Engineer: The target is a DUF86 domain-containing protein from Pseudomonadota.

Target sequence: MSAPRLPDYLEHMAQAASDACTFVDGLDKAAFLSDRRTQQAVVMSLIILGEAATKVMDAHPDFAQAHSAVPWRGMRGMRNRIAHGYFDINLDVVWDTVQIALPELLRQLPVLCRAVQIGSGQDDLPGAASG

Starting binder: GKSKEEKKKELEKEIEELIDQIEYLFFIHIPPPKLGTKLFTELIAGVENKDEKIQELKIEIFAKYSPEAKKELEETVKKLIEVLEKLEKV

A model of the two together, with the target as the first chain:
Amino acid sequence: MSAPRLPDYLEHMAQAASDACTFVDGLDKAAFLSDRRTQQAVVMSLIILGEAATKVMDAHPDFAQAHSAVPWRGMRGMRNRIAHGYFDINLDVVWDTVQIALPELLRQLPVLCRAVQIGSGQDDLPGAASG
Amino acid sequence: GKSKEEKKKELEKEIEELIDQIEYLFFIHIPPPKLGTKLFTELIAGVENKDEKIQELKIEIFAKYSPEAKKELEETVKKLIEVLEKLEKV
Repeated sequence: MSAPRLPDYLEHMAQAASDACTFVDGLDKAAFLSDRRTQQAVVMSLIILGEAATKVMDAHPDFAQAHSAVPWRGMRGMRNRIAHGYFDINLDVVWDTVQIALPELLRQLPVLCRAVQIGSGQDDLPGAASG
Repeated sequence: GKSKEEKKKELEKEIEELIDQIEYLFFIHIPPPKLGTKLFTELIAGVENKDEKIQELKIEIFAKYSPEAKKELEETVKKLIEVLEKLEKV
């Protein structure tokens, strides 16, 4: 069995972040705070995001370090905070995460995906762009 | 009854978890906790030695993030400072 590759983890992060943003699209905060189904869908997406980010940190630490503007530790902390604080999940912080933090992450992820594609294509091929 | 080494490892683990939580609250990068208590506190708050920089950071956080997130950050930073001080005494 082969382990998932770095592009797979980044794709999972992008999908989870996009899902969370989509789930709250059109809602104001009051509507979100009274909508348990949406809250649970968003929380699950944040867990998936944090899990995928943690796998990047664990399996590809040099990549995570090279892209330190991405809050890798923050996403791990998010997952752990949700898992350890189930009865005390702060939905105000969840709302802020989706409205403020995830749009910025979604702007960053295409840059990371391109970096993975370039790095994969430069696996010591002497005849490539360097000449 | 714990050994000094066991207590030290527990405190170091708690520090790592608190840094993760602080980074979560505002999706920011925070330097590794190798720094001493004073210097690490200054890095977290930006330029803690300057009241203007602290006020600018708080205004930015308030403008973007809920008061509940700001309160949770302040409580988490206070806890981190306490743990760092305990670690220095082990």

Analyst: All structures and outcomes here are computed predictions, and none is confirmed by experiment.

Engineer: What does L25V do in the binder's first helix?

Analyst: The design is predicted to bind more weakly. L25 rests against target V93, and the shorter valine may not reach it, though the mutant has no reliable placement to check. Leucine stays.

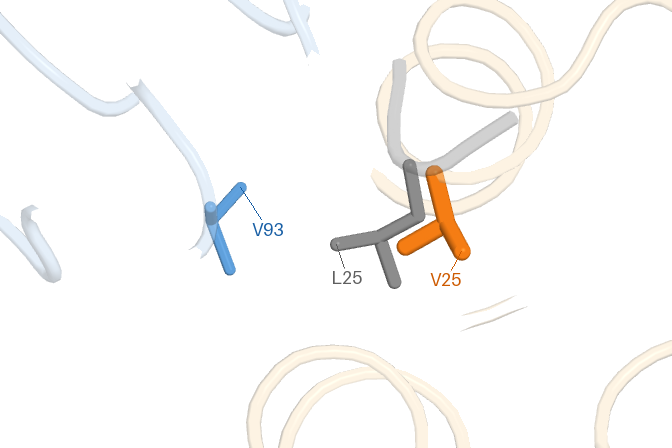
L25V beside target V93, with the old side chain gray, the new one orange and target residues blue. These views use one predicted model apiece and draw its polar contacts as dashes; only those that persist from model to model count as bonds in the text.

Engineer: And E72D, in helix 4?

Analyst: The modelled interaction gets weaker. E72 forms a salt bridge with target R81 and a hydrogen bond with target N90. Aspartate keeps the charge but is one carbon shorter, so reach probably matters, although its own contacts are uncertain.

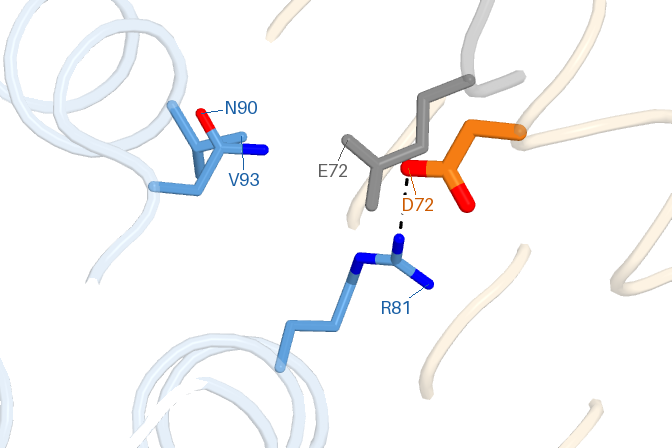
E72D with target R81, N90 and V93.

Engineer: What about H29Y in helix 1, together with P31K in the following loop?

Analyst: This is expected to be a much stronger binder, and it becomes the best design so far. H29 has no stable contact, whereas Y29 hydrogen-bonds to target D96 and lies against D96 and I100. K31 only grazes target I100 and A101. Binder K34 also gains a hydrogen bond to target S68, while binder S66 loses its bond to D96. Tyrosine has the more obvious contacts, but this pair alone cannot divide the credit.

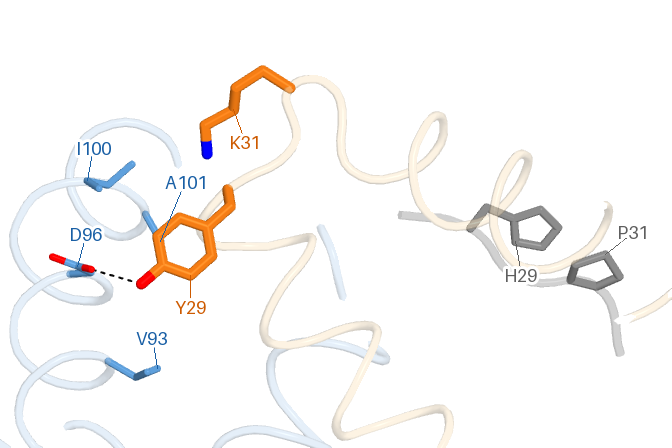
H29Y and P31K with target V93, D96, I100 and A101, the old binder overlaid on the new pose.

Engineer: From there, how do E16L and Y29Q fare?

Analyst: Predicted binding is much weaker. These helix 1 mutations remove both the acid that pairs with target R73 and the ring that meets target D96 and I100. The binder's placement becomes uncertain, and either loss could be responsible.

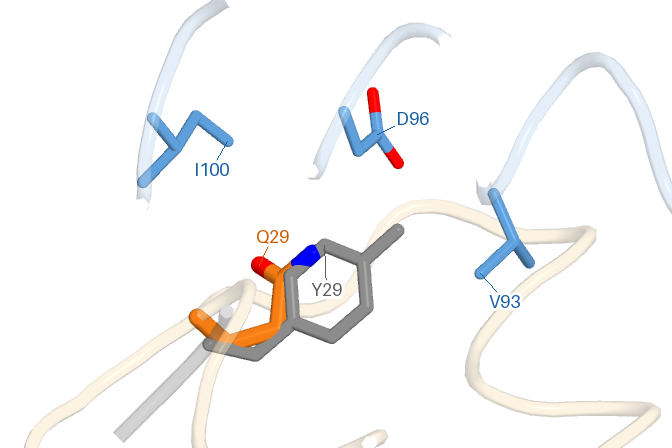
Y29Q with target V93, D96 and I100.

Engineer: What happens with K31L in the loop?

Analyst: It is expected to be a weaker binder. Leucine loses lysine's light touch on target I100 and A101, and binder K34 no longer bonds to target S68. A flexible, charged side chain may suit this edge of the interface better.

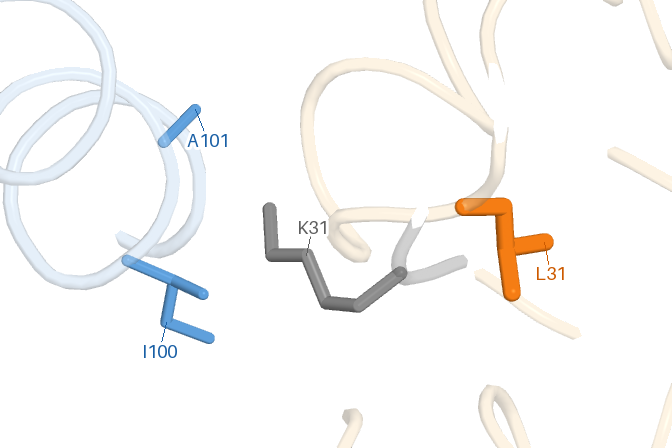
K31L with target I100 and A101.

Engineer: And Y29N by itself?

Analyst: The modelled interaction gets much weaker. Asparagine hydrogen-bonds to the backbone of target S68, abandoning D96 and I100, and binder I28 also loses I100. A small polar group apparently cannot stand in for the ring and its hydroxyl.

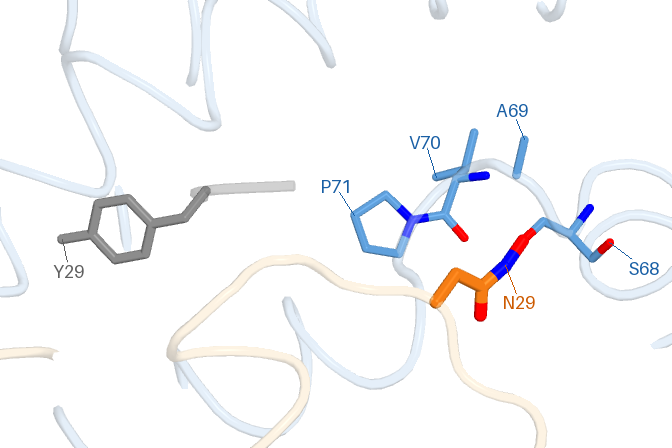
Y29N with target S68, A69, V70 and P71, the old binder overlaid on the new pose.

Engineer: How about I19W, in helix 1?

Analyst: Predicted binding is about the same. Either side chain leans on target R73, so the larger ring finds no new partner. I19 stays.

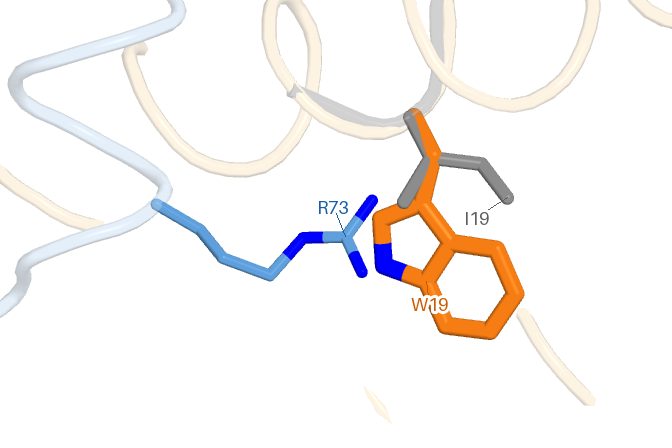
I19W beside target R73.

Engineer: And E23I, one turn along?

Analyst: This design is predicted to bind more tightly and is now the best design so far. Isoleucine sits against target R73, as glutamate does. Meanwhile, binder E16 trades its salt bridge to R73 for one to target R76, and binder Y24 and F27 lose touch with target T97 and M75, respectively. These shifts do not clearly explain the gain.

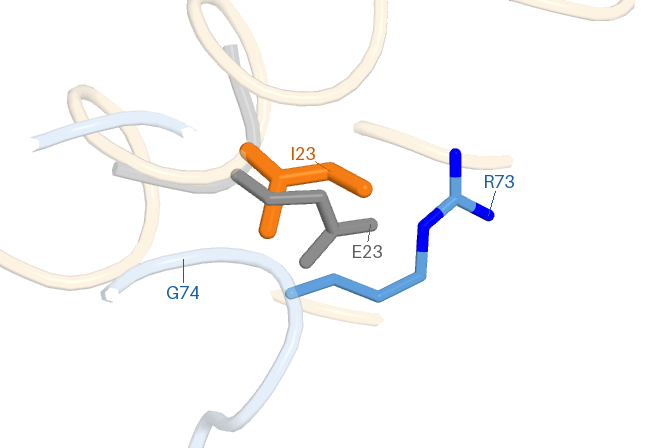
E23I with target R73 and G74.

Engineer: What does Y29S do on that background?

Analyst: It gives a much weaker modelled interaction. Tyrosine's hydrogen bond and packing with target D96 vanish, and binder I28 loses D96 too. Serine has a hydroxyl, but presumably holds it too near the backbone to reach.

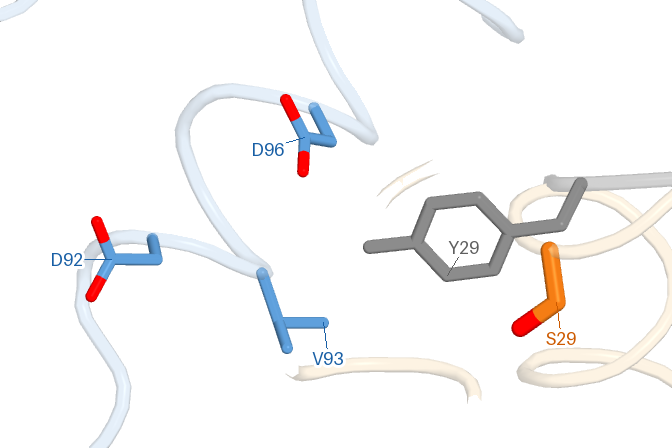
Y29S with target D92, V93 and D96.

Engineer: What about F27W, also in helix 1?

Analyst: The design is predicted to bind much more tightly, making it the best design so far. F27 contacts target P71 and A101. Tryptophan keeps both and adds G74 and M75, while binder Y24 regains target T97. The broader ring probably covers this largely nonpolar patch more fully, with glycine allowing a close approach.

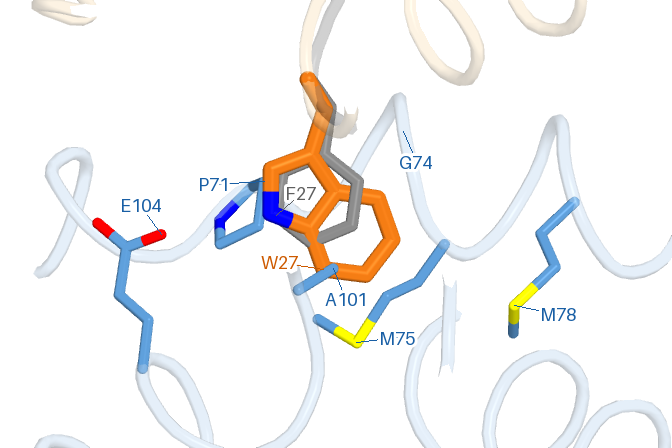
F27W with target P71, G74, M75 and A101.

Engineer: How do E14A and E16D do together, earlier in that helix?

Analyst: The result is expected to be a much weaker binder. Binder position 14 has no lasting contact either way. E16 pairs with target R76, and D16 pairs with both R73 and R76, so the contacts do not account for the drop. Neither mutation can be singled out.

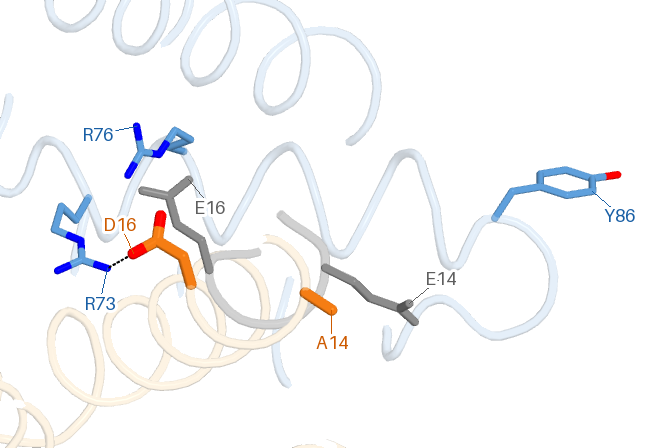
E16D and E14A with target R73, R76 and Y86.

Engineer: And T41N, in helix 2?

Analyst: The modelled interaction is essentially unchanged. Neither residue engages the target, and T41 is kept.

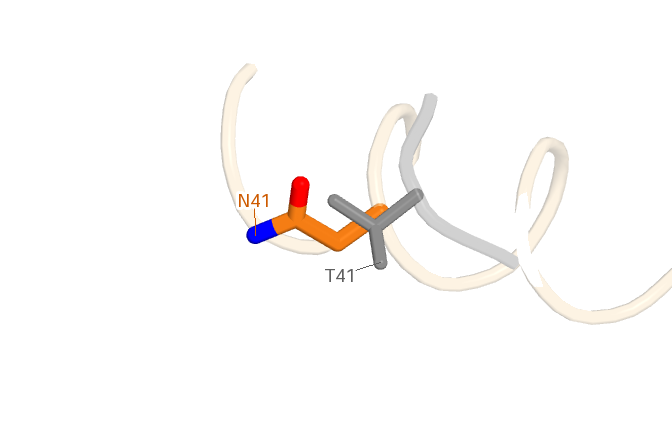
T41N, with no target residue near enough to draw.

Engineer: What if Y29H restores the starting histidine?

Analyst: It is predicted to bind much more weakly. Histidine still touches target D96 but lacks the hydrogen bond, and binder I28 comes away from target I100. Because binder K31 remains, this shows that tyrosine matters in its own right.

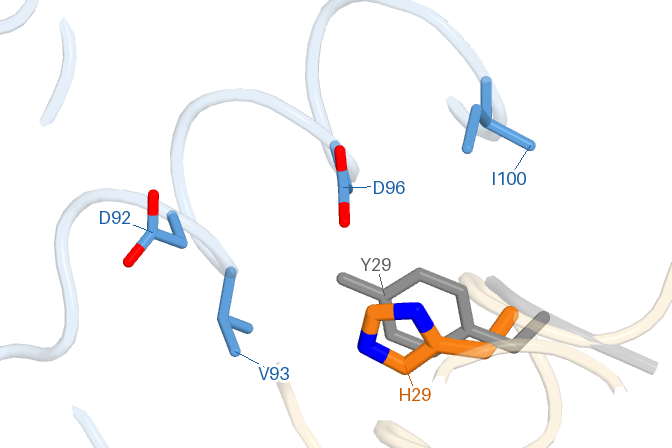
Y29H with target D92, V93, D96 and I100.

Engineer: And an acid there, Y29E?

Analyst: The modelled interaction weakens sharply. Glutamate puts a negative charge beside target D96, likely turning a hydrogen bond into repulsion. Binder I28 again loses target I100.

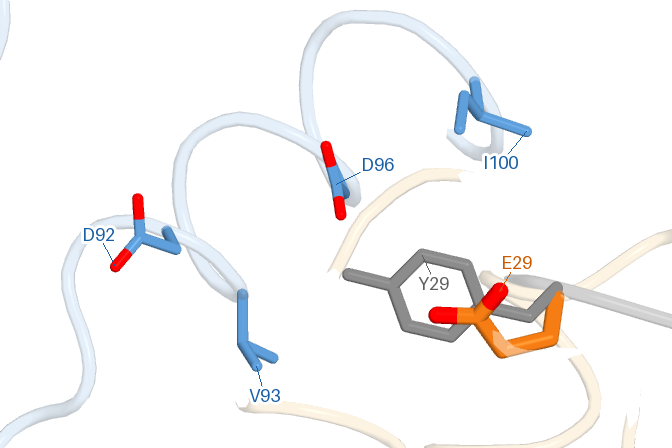
Y29E with target D92, V93, D96 and I100.

Engineer: What about Y29K combined with E72Y?

Analyst: A much weaker binder is expected. Despite its positive charge, K29 does not pair with target D96 and only brushes I100. Y72 hydrogen-bonds to target R81 and rests on R81 and V93, but gives up the salt bridge and the bond to N90. Binder K31 also loses the salt bridge it makes by now with target E104. Both mutations may contribute.

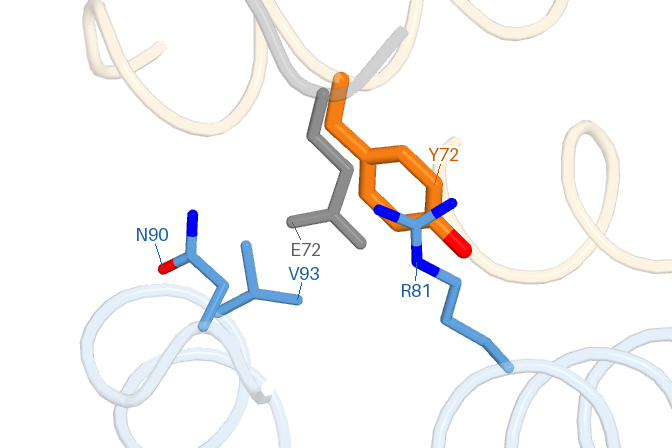
E72Y with target R81, N90 and V93.

Engineer: How do D20N and I28E fare in helix 1?

Analyst: Predicted binding falls steeply, and no dependable arrangement of the complex emerges. D20 bridges target R73 and R76, while I28 lies against target D96, T97 and I100. Removing a charge from the arginines and adding an acid near D96 could each hurt.

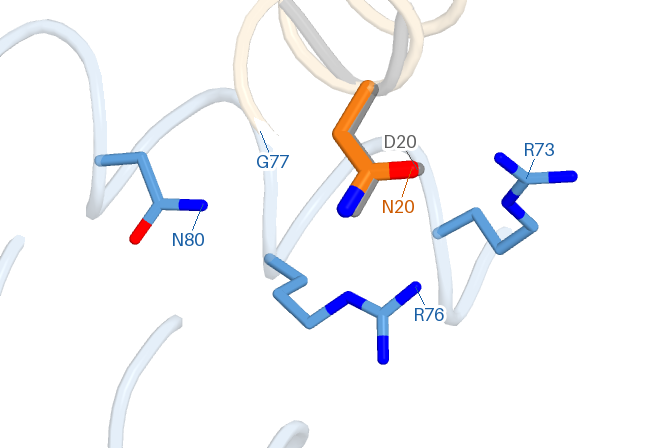
D20N with target R73, R76, G77 and N80, the variant overlaid on the earlier design's pose.

Engineer: And K78E, in helix 4?

Analyst: This design is predicted to bind much more weakly. Neither residue holds a contact with the target, although the salt bridge from binder K31 to target E104 disappears. The charge reversal may act indirectly, but local contacts offer no explanation.

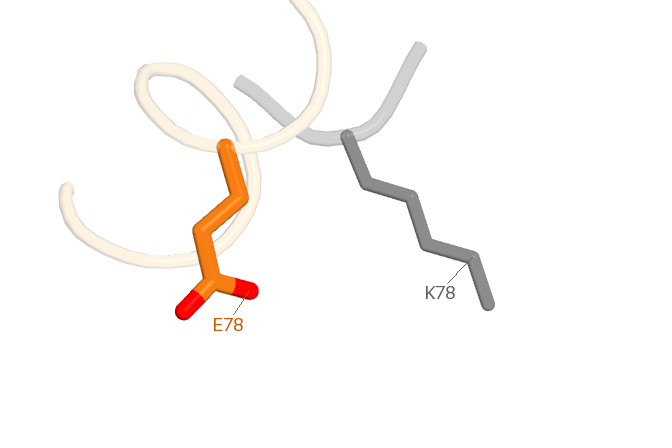
K78E, with no target residue near enough to draw.

Engineer: What does I28T do?

Analyst: Expected binding stays about level. Threonine keeps target D96 but loses T97 and I100, while binder Y29 picks up I100, perhaps compensating. I28 is retained.

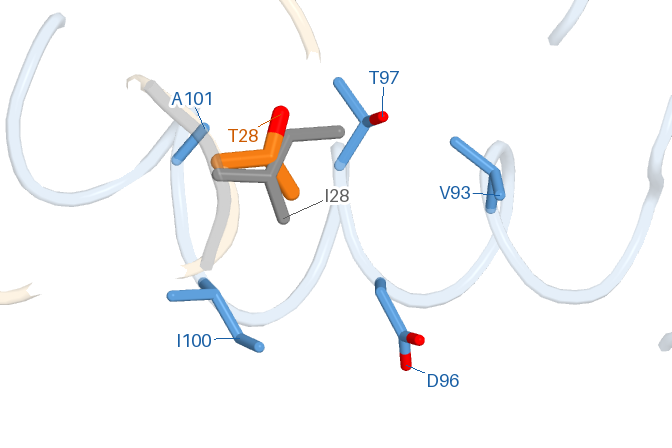
I28T with target D96, T97 and I100.

Engineer: And I23G?

Analyst: The modelled interaction is about as strong as before, so I23 stays. Glycine gives up target R73 and just skims G74. The binder shifts, and its E16 and I19 engage R73. Since glycine does about as well as isoleucine, the earlier gain may owe more to removing glutamate than to adding nonpolar bulk.

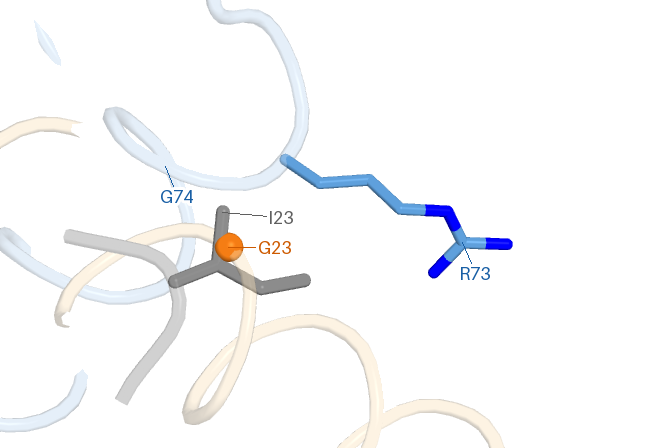
I23G with target R73 and G74.

Engineer: Which design is best overall?

Analyst: The one carrying H29Y, P31K, E23I and F27W, which is predicted to bind much more tightly than the start, with a confidently modelled interface.

Final sequence: GKSKEEKKKELEKEIEELIDQIIYLFWIYIKPPKLGTKLFTELIAGVENKDEKIQELKIEIFAKYSPEAKKELEETVKKLIEVLEKLEKV

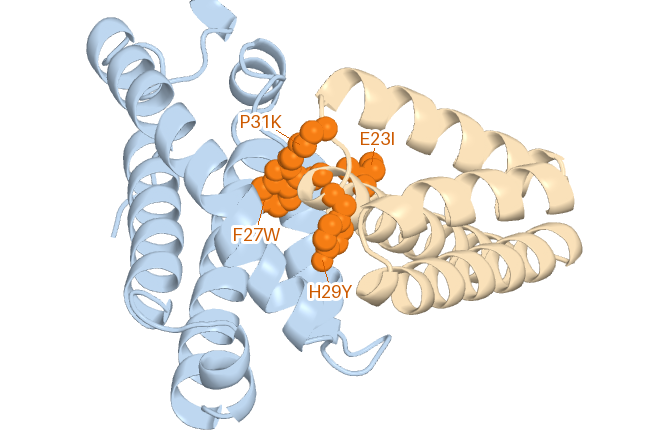
The final complex, with the target pale blue, the binder pale orange and side chains that differ from the start as orange spheres.

Engineer: So what does this target want from a binder?

Analyst: The predictions favor an aromatic-rich first helix. Binder W27 covers target P71, G74, M75 and A101, and binder Y24 spreads across target G74, G77, M78, R81, V93 and T97. Leucine suits position 25, against target V93. Position 29 calls for tyrosine, which both packs and hydrogen-bonds at target D96; every single replacement tried is predicted to bind far more weakly.

Around that core, the favored design matches charges: binder E16 with target R76, D20 with target R73 and R76, E72 with target R81, and K31 with target E104. Binder positions 19, 23, 28 and 41 tolerate some change.

The predictions argue against shortening binder residues 25 or 72, placing glutamate at 23, 29 or 78, and putting leucine at 31. They also disfavor the pairs E14A with E16D and D20N with I28E, though the individual effects there remain unresolved.